Designing a minibinder for the CRISPR protein Csm2

The target is the CRISPR system Cms protein Csm2 from Pseudomonadota: MRFTAPLDPQLFSEIAKRVAQEINESKKSANRPSQLRRFYDEIVLWEDKVRAAPDRFEEYRPFLLMMNAKAAYAQGRDVVSGEFVCLVQHTLAQVQDEKSLHLCKLFWESFMGFYKLERPKD

The starting binder has 88 residues: GMTAEEALELYEKAMENEDDDEVFEKLMAEFDEAFRAFLKENGIKDLYSAEYSEREAEILKEASKDDGEAVVKRLLELFIEFAEEKNQ

Here is the predicted structure of the unmutated complex.
Amino acid sequence: MRFTAPLDPQLFSEIAKRVAQEINESKKSANRPSQLRRFYDEIVLWEDKVRAAPDRFEEYRPFLLMMNAKAAYAQGRDVVSGEFVCLVQHTLAQVQDEKSLHLCKLFWESFMGFYKLERPKD
Amino acid sequence: GMTAEEALELYEKAMENEDDDEVFEKLMAEFDEAFRAFLKENGIKDLYSAEYSEREAEILKEASKDDGEAVVKRLLELFIEFAEEKNQ
């Protein structure tokens, strides 16, 4: 998936749904919804901060990139799958400004919604 | 100053309290403050590049369950390496 124009019209629907299915199928012992939500909540936090102060994006960017380390640590504890770590990295690598961060947040919001449908119980 | 190991310890404590949202959020706020100090102390600010992203992806691909702590340390060291390159 890509967060740059032109956007795929299914980015927040079929693509997000398919990614949610793939993550749910990647490792049954990992990827509890409560654990994945913490990564989404962190993206929301930084999107809020960047939206409030767009000129400070570069100050906040390392915190977003640190989520990759957090995901890798969670994978080492068998909390998330390697496929989820790749999802985190792939989406964050596309965040270059306020606009792409906002699109990243919207994608994660859609993904979490579909993930809840795939795995309603923790 | 804040080291990679000290930041990792705060994150580890947060994960040990993953079922208590209030405690988890407090520990993650402490981690964020520690990480901000780490970034400031090491002059890290304008880090991101395609080269960084490729190196990061390679580190993450090689990660294993038994080496999760080591992978986090390597990622933190990558931050420092690229920050030093950008300061030139």
């Amino acid at each position: 998936m890509r967060f740059t124009a032109p956007l795929d019209p299914q980015l927040f629907s079929e693509i997000a749904k398919r990614v949610a299915q793939e993550i749910n199928e990647s490792k049954k012992s990992a990827n509890r919804p409560s654990q994945l939500r913490r990564f989404y909540d962190e993206i929301v936090l930084w999107e809020d901060k960047v939206r409030a102060a767009p000129d400070r994006f570069e100050e906040y960017r390392p915190f977003l990139l640190m989520m990759n380390a957090k995901a890798a640590y969670a994978q080492g504890r068998d909390v998330v799958s390697g496929e989820f770590v790749c999802l985190v990295q792939h989406t964050l690598a596309q965040v270059q400004d306020e606009k792409s961060l906002h699109l990243c947040k919207l994608f994660w919001e859609s993904f979490m919604g579909f993930y809840k449908l795939e795995r309603p119980k923790d | 100053g804040m080291t990679a190991e000290e930041a990792l310890e705060l994150y580890e404590k947060a994960m040990e309290n993953e079922d208590d949202d209030e405690v988890f959020e407090k520990l993650m706020a402490e981690f964020d403050e520690a990480f901000r100090a780490f970034l400031k102390e090491n002059g890290i600010k304008d880090l991101y590049s395609a080269e960084y992203s490729e190196r990061e992806a390679e580190i993450l691909k090689e990660a294993s369950k038994d080496d999760g702590e080591a992978v986090v340390k390597r990622l933190l060291e990558l931050f420092i390496e690229f920050a030093e390159e950008k300061n030139q």

The site is mostly helical. It includes a hydrophobic stretch of target Pro62, Phe63, Leu65, Met66, Ala69 and Tyr73, along with charged residues such as Arg38, Glu58, Arg61, Lys70 and Arg77. All structures and binding changes here are computed predictions, not experimental observations.

Each mutant is made from the best design so far, called the reference, and compared with it. The first reference is the starting binder, which the model cannot place on the target with confidence.

What do Glu56Leu and Ala57Leu in binder helix 3 do together with Leu76Ile in helix 4? The original residues have no reliable contacts to go by.

Prediction: The mutant is less likely to bind, by the model, and is dropped. Its placement is also uncertain, so contacts cannot explain the decline.

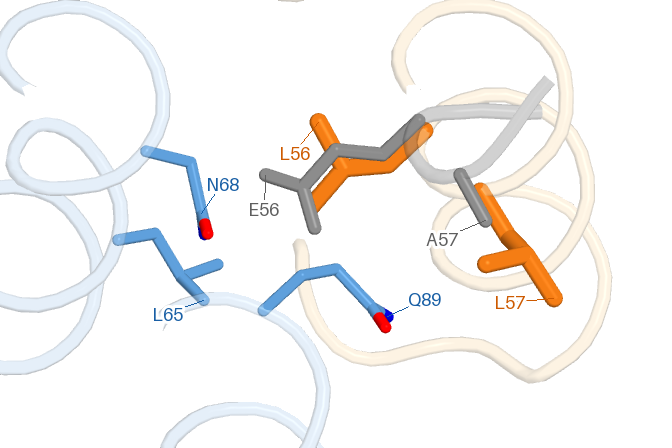
Glu56Leu and Ala57Leu are shown with target Leu65, Asn68 and Gln89, with old side chains gray, new ones orange and target residues blue. Throughout, dashed lines are the polar contacts of just the one model drawn; a bond that most other predictions lack is treated as absent in the text.

How does the binder fare with Phe24Tyr and Asp32Asn in helix 2, again with no known contacts beforehand?

Prediction: The modelled interaction gets stronger, and this mutant becomes the reference. In the pose that emerges, Tyr24 lies against target Arg38 and Asn32 against target Phe63. A neutral amide may suit that aromatic neighbor better than a charge, but neither substitution is tested alone.

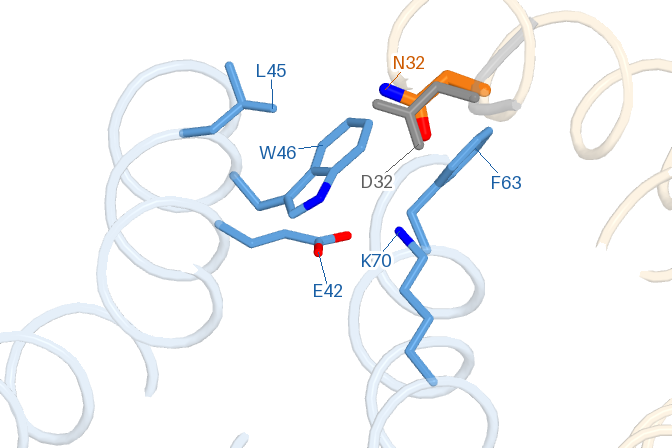
Asp32Asn is shown among target Glu42, Leu45, Trp46, Phe63 and Lys70.

What follows from Asp19Glu in a loop, with Gly68Pro and Leu75Phe in helix 4? Asp19 grazes target Arg38, Gly68 grazes target Ala72 and Tyr73, and Leu75 rests on target Ala69.

Prediction: The set is predicted to be helpful, and all three are carried forward. Pro68 fits against target Tyr73, Gly76 and Arg77, Phe75 covers target Asn68 and Ala69, and Glu19 has no lasting partner. Binder Glu18 gains a salt bridge to target Arg38, while binder Leu8, Tyr11 and Met15 lose contacts. The added packing along helix 4 may outweigh those losses.

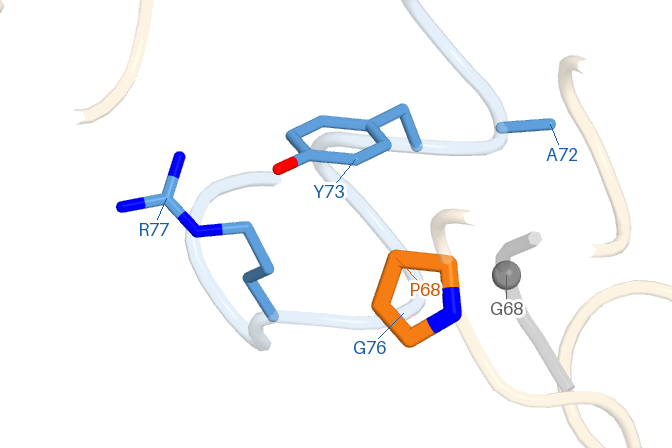
Gly68Pro is shown beside target Ala72, Tyr73, Gly76 and Arg77.

What is the effect of Phe31Glu in helix 2, where the ring lies against target Met66 and Lys70?

Prediction: Predicted binding is much weaker, no reliable pose remains, and Phe31 stays. Although glutamate could in principle pair with lysine, this position probably needs a nonpolar surface to cover the methionine and the lysine's hydrocarbon stem.

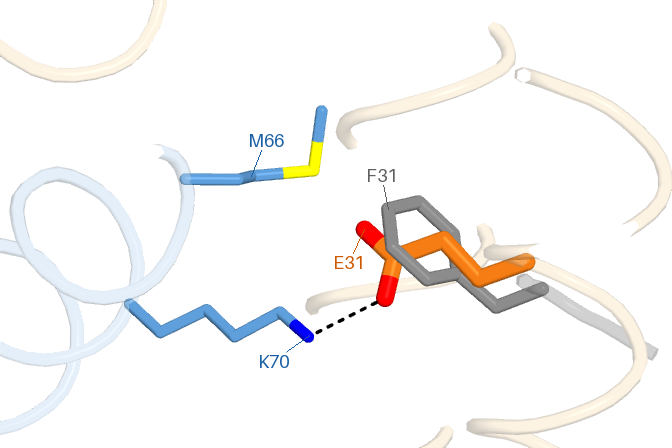
Phe31Glu is shown with target Met66 and Lys70.

How do the loop substitutions Asp46Ser and Tyr48Thr combine with Ala57Phe in helix 3? Asp46 sits near the like charge of target Glu58, Tyr48 leans on target Arg61 and Leu65, and Ala57 just reaches target Gln89.

Prediction: The modelled interaction gets weaker, so the reference stands. Ser46 meets target Glu58 without repulsion and Phe57 contacts target Cys86 and Gln89, but Thr48 only skims target Glu58 and Arg61. Binder Tyr52 also leaves target Leu65. Uncovering that leucine may cost more than the new contacts return.

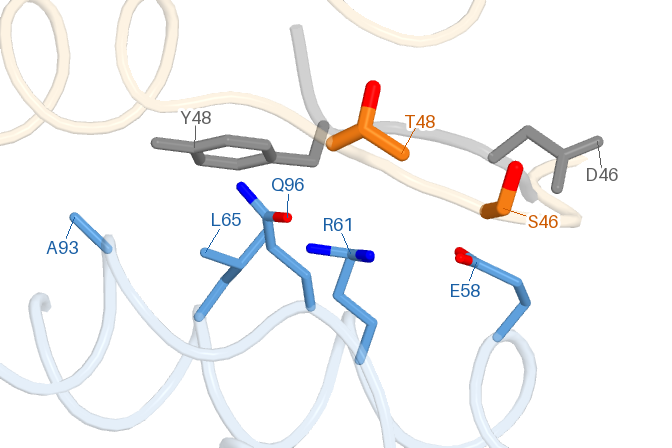
Tyr48Thr and Asp46Ser are shown with target Glu58, Arg61, Leu65, Ala93 and Gln96.

What happens with Leu47Met, Tyr52Leu and Leu76Val? Loop residue Leu47 touches target Pro62 and Leu65, Tyr52 in helix 3 shares that leucine, and Leu76 meets target Met66.

Prediction: This mutant is far less likely to bind, by the model, and is discarded. Met47 holds no steady contact, while Leu52 and Val76 scarcely reach the old partners. Despite some gains elsewhere, binder Pro68 comes off target Tyr73. All three replacements are hydrophobic, which suggests that shape and reach matter too.

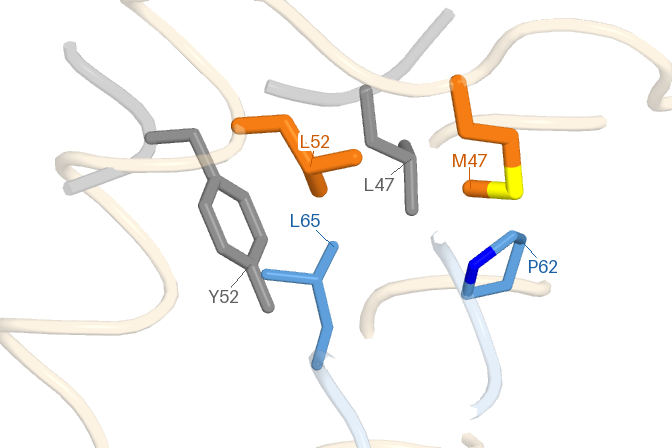
Leu47Met and Tyr52Leu are shown near target Pro62 and Leu65.

What comes of Phe35Trp, Leu60Gln and Phe75Met, in helices 2, 3 and 4? Phe35 sits against target Pro62, Phe63 and Met66, Leu60 against target Asn68 and Gln89, and Phe75 against target Asn68 and Ala69.

Prediction: The combination is predicted to be very harmful and is not kept. The model no longer settles on a pose. Tryptophan may be too bulky here, though the polar glutamine or the lost ring at binder position 75 could also be responsible.

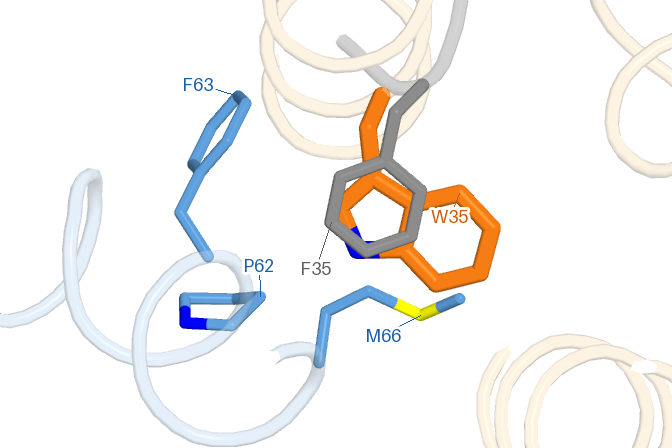
Phe35Trp is laid onto the earlier pose, with target Pro62, Phe63 and Met66.

How does Tyr11Glu in helix 1 affect a position that touches target Lys70 and Tyr73?

Prediction: The modelled interaction gets much weaker, and Tyr11 is retained. The mutant has no dependable placement. As at binder position 31, a nearby target lysine apparently does not make an acid a good substitute for an aromatic ring.

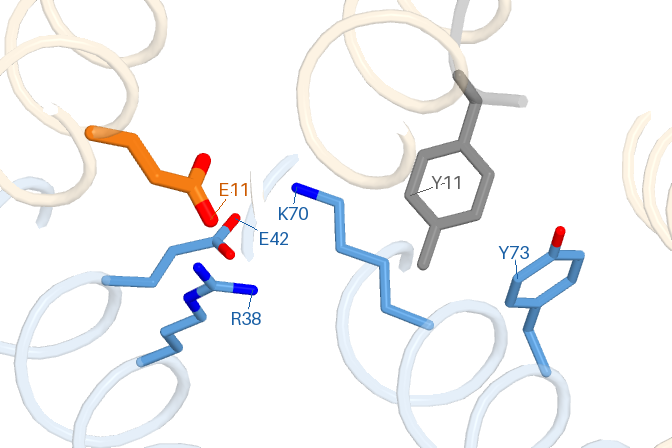
Tyr11Glu is laid onto the earlier pose, with target Arg38, Glu42, Lys70 and Tyr73.

What does Val72Ala do in helix 4, where the valine rests on target Tyr73?

Prediction: Predicted binding is far weaker, so valine stays. Ala72 hardly reaches the ring. Binder helix 1 picks up contacts, but binder Glu18 loses its salt bridge and binder Leu47 leaves target Pro62. Valine's methyl groups probably fill space that helps seat the whole binder.

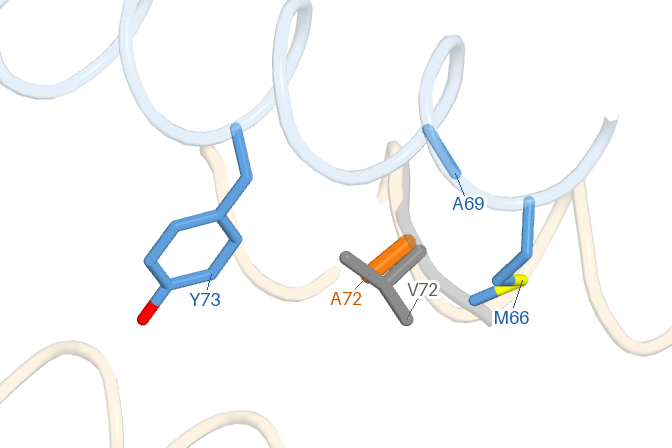
Val72Ala is shown with target Met66, Ala69 and Tyr73.

What is expected of Tyr11Phe, Asn32Asp and Phe79Asp together? Tyr11 contacts target Lys70 and Tyr73, Asn32 now only brushes target Leu45, Trp46, Phe63 and Lys70, and Phe79 in helix 4 covers target Leu65 and Met66.

Prediction: They are predicted to be harmful, and the reference is unchanged. Phe11 keeps the tyrosine's partners. Asp32 touches target Phe63 and forms a salt bridge with target Lys70, but approaches the like charge of target Glu42. Asp79 has no stable contact, so lost hydrophobic cover is a plausible cause, though it is not isolated.

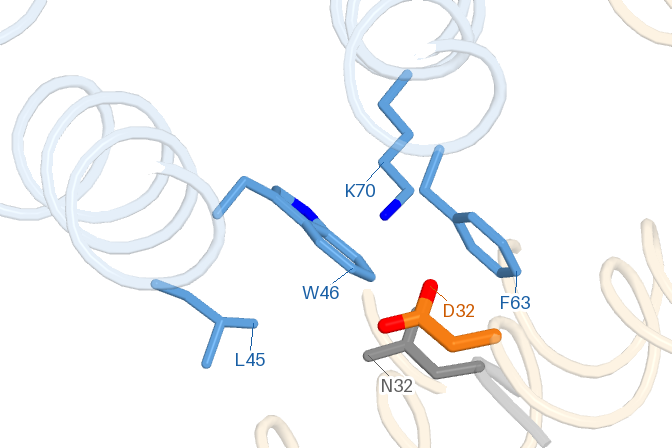
Asn32Asp is shown among target Leu45, Trp46, Phe63 and Lys70.

How do Glu19Ile, Tyr24Trp and Leu76Val turn out? Glu19 has no regular partner, Tyr24 lies along target Arg38, and Leu76 touches target Met66.

Prediction: By the model, the mutant is much less likely to bind, and it is set aside. It cannot be placed reliably, leaving the cause open. Leu76Val has now appeared in two mutants with large predicted losses, which hints that valine is too short, but other substitutions accompany it both times.

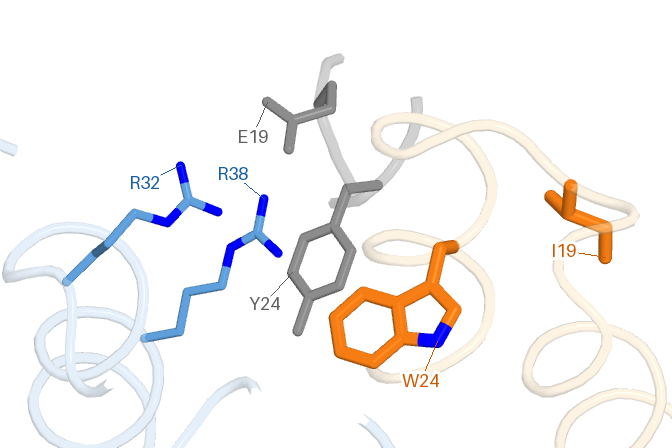
Tyr24Trp and Glu19Ile are laid onto the earlier pose, with target Arg32 and Arg38.

What does Leu10Ala do in helix 1, where the leucine makes no lasting contact with the target?

Prediction: Predicted binding is much stronger, and the mutant becomes the reference. Ala10 has no lasting target contact either. Binder Glu18 loses its salt bridge to target Arg38, and in this design pairs with target Arg77. The contacts do not explain the gain, though a smaller side chain might let the binder's helices settle differently.

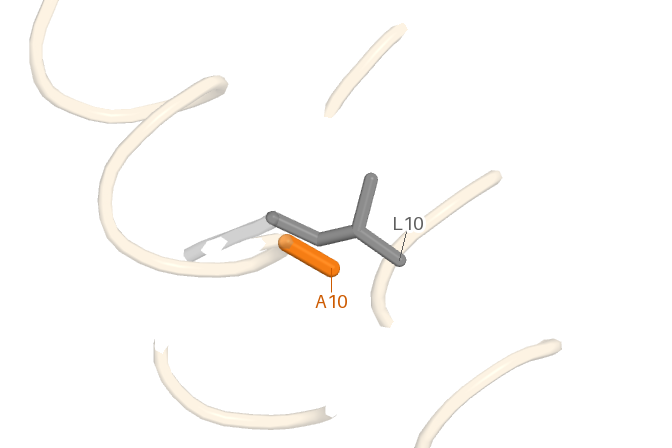
Leu10Ala is shown with no target residue close enough to be drawn.

What follows from Arg36Val in helix 2, where the arginine lies against target Phe63?

Prediction: The modelled interaction gets weaker, and Arg36 remains. Val36 still touches target Phe63, but binder Leu39 leaves that ring, binder Phe31 leaves target Lys70, and binder Tyr48 leaves target Leu65. Although helix 3 gains contacts, the long arginine may better support the surrounding packing.

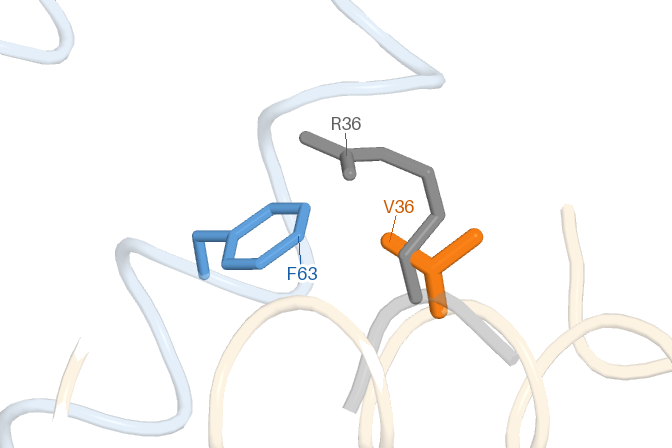
Arg36Val is shown beside target Phe63.

How do the loop substitutions Glu18Asp and Tyr48Ala fare? Glu18 has a backbone hydrogen bond to target Arg38 and a salt bridge to target Arg77, while Tyr48 covers target Arg61 and Leu65.

Prediction: The pair is predicted to be very harmful and is rejected. Asp18 switches to a salt bridge with target Arg32 and a hydrogen bond with target Ser34, near the like charge of target Asp122. Ala48 only grazes target Glu58 and Arg61, and binder Tyr11 and Met15 leave target Tyr73. Both the missing ring and the rearranged helix 1 contacts may contribute.

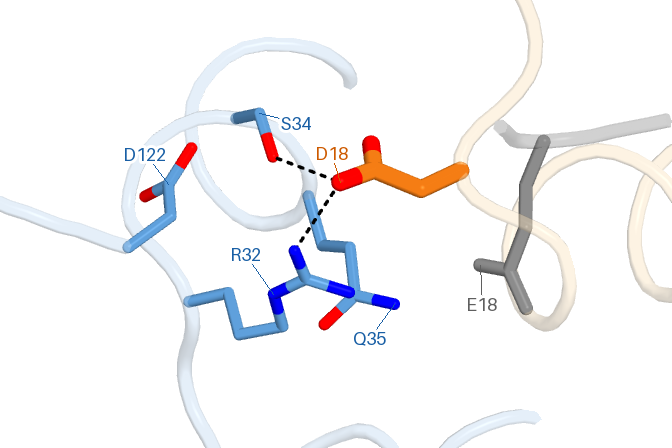
Glu18Asp is shown with target Arg32, Ser34, Gln35 and Asp122, the old binder laid onto the new pose.

What if Glu18Asp comes with Arg36Ala instead? Glu18 again starts out engaging target Arg38 and Arg77, and Arg36 touches target Phe63.

Prediction: Predicted binding is weaker, and neither is kept. Ala36 maintains contact with target Phe63, Asp18 again turns to target Arg32 and Ser34, and binder Tyr11 and Met15 again leave target Tyr73. The repeat points to the shorter acid as the source of the rearrangement. The smaller decline suggests that Tyr48Ala costs more than Arg36Ala.

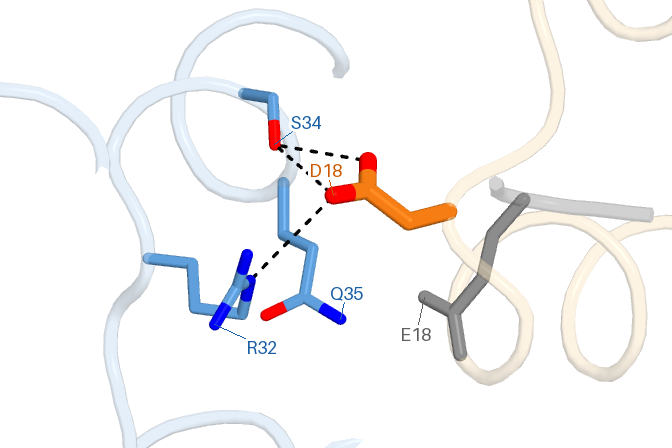
Glu18Asp is shown with target Arg32, Ser34 and Gln35, the old binder laid onto the new pose.

What do Tyr11Val and Glu18Trp do, given that Tyr11 contacts target Lys70 and Tyr73 and Glu18 engages target Arg38 and Arg77?

Prediction: The modelled interaction gets far weaker, so the reference holds. Val11 merely brushes target Met66. Trp18 preserves the backbone hydrogen bond and lies against target Arg32 and Gln35, but cannot form a salt bridge. Its added surface probably fails to make up for the lost tyrosine contacts and charge pair.

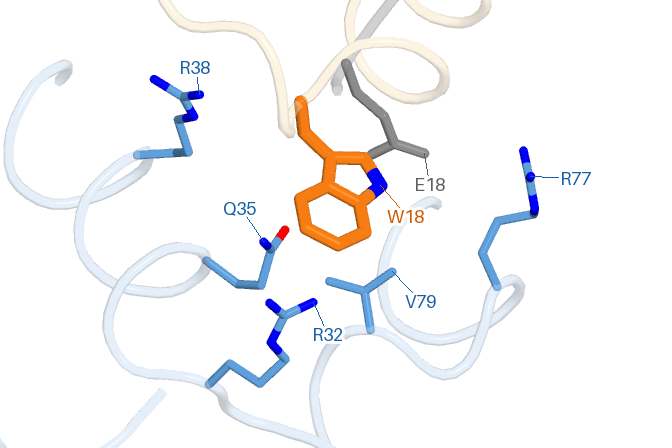
Glu18Trp is shown among target Arg32, Gln35, Arg38, Arg77 and Val79.

What happens with Met15Val, Phe35Leu and Phe75Ile? Met15 in helix 1 touches target Tyr73, Phe35 spans target Pro62, Phe63 and Met66, and Phe75 covers target Asn68 and Ala69.

Prediction: The model makes this mutant far less likely to bind, and it is dropped. Val15 has no steady partner, Leu35 keeps only target Met66, and Ile75 only target Ala69. The binder shifts, taking its Pro68 off target Tyr73 and Arg77. The smaller side chains seem to leave the interface underfilled.

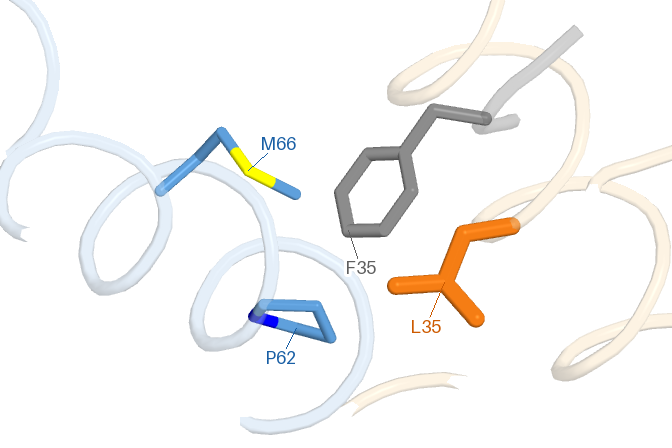
Phe35Leu is shown with target Pro62 and Met66, the old binder laid onto the new pose.

How does Tyr11Val combine with Leu39Gly? Tyr11 rests on target Lys70 and Tyr73, and Leu39 in helix 2 on target Pro62 and Phe63.

Prediction: Predicted binding is much weaker, no trustworthy pose remains, and neither is adopted. Both substitutions remove nonpolar surface, and glycine may also loosen the helix, but their effects cannot be separated.

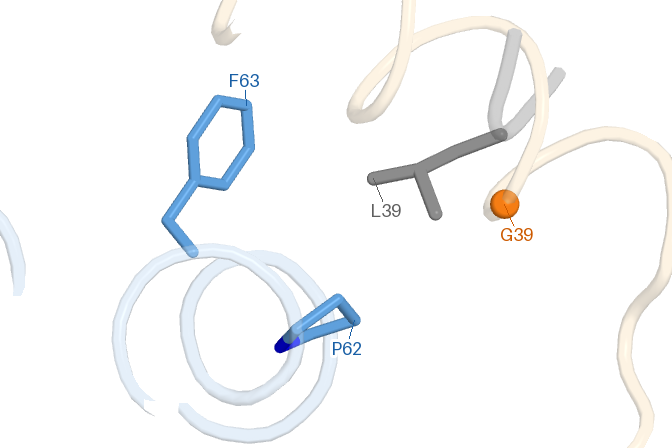
Leu39Gly is laid onto the earlier pose, with target Pro62 and Phe63.

The best design overall carries Leu10Ala, Asp19Glu, Phe24Tyr, Asp32Asn, Gly68Pro and Leu75Phe. It has a confidently modelled interface and much stronger predicted binding than the starting binder.

Its sequence is: GMTAEEALEAYEKAMENEEDDEVYEKLMAEFNEAFRAFLKENGIKDLYSAEYSEREAEILKEASKDDPEAVVKRFLELFIEFAEEKNQ

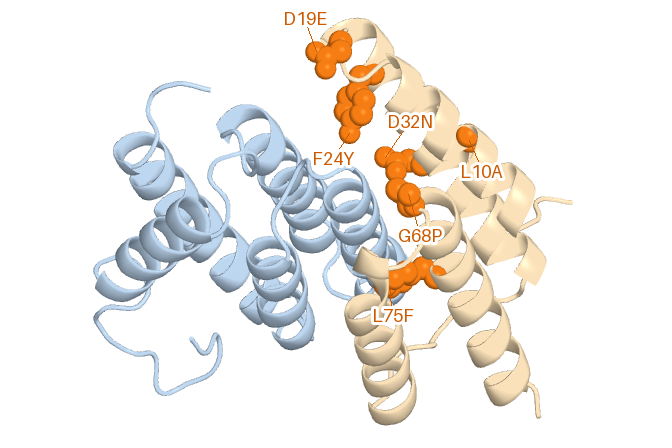
The final complex shows the target in pale blue and the binder in pale orange, with side chains that differ from the start as orange spheres.

The predictions favor a binder that covers the target's hydrophobic stretch with large, closely fitting side chains. Binder Phe31, Phe35, Leu39, Leu76 and Phe79 cover the patch around target Pro62, Phe63 and Met66, while binder Leu47, Tyr48 and Tyr52 gather at target Leu65. Binder Tyr11, Met15, Pro68 and Val72 surround target Tyr73, and binder Phe75 covers target Asn68 and Ala69. Single substitutions give the clearest support for rings over acids at binder positions 11 and 31, valine over alanine at 72, arginine over valine at 36, and alanine over leucine at 10, away from the contacts.

At the edge, the model favors designs with binder Glu18 reaching target Arg77, binder Asp21 and Tyr24 engaging target Arg38, and a neutral binder Asn32, though none is tested alone. It disfavors replacing interface aromatics with acids, even beside a lysine, and shrinking the side chains that reach target Leu65, Met66 and Tyr73.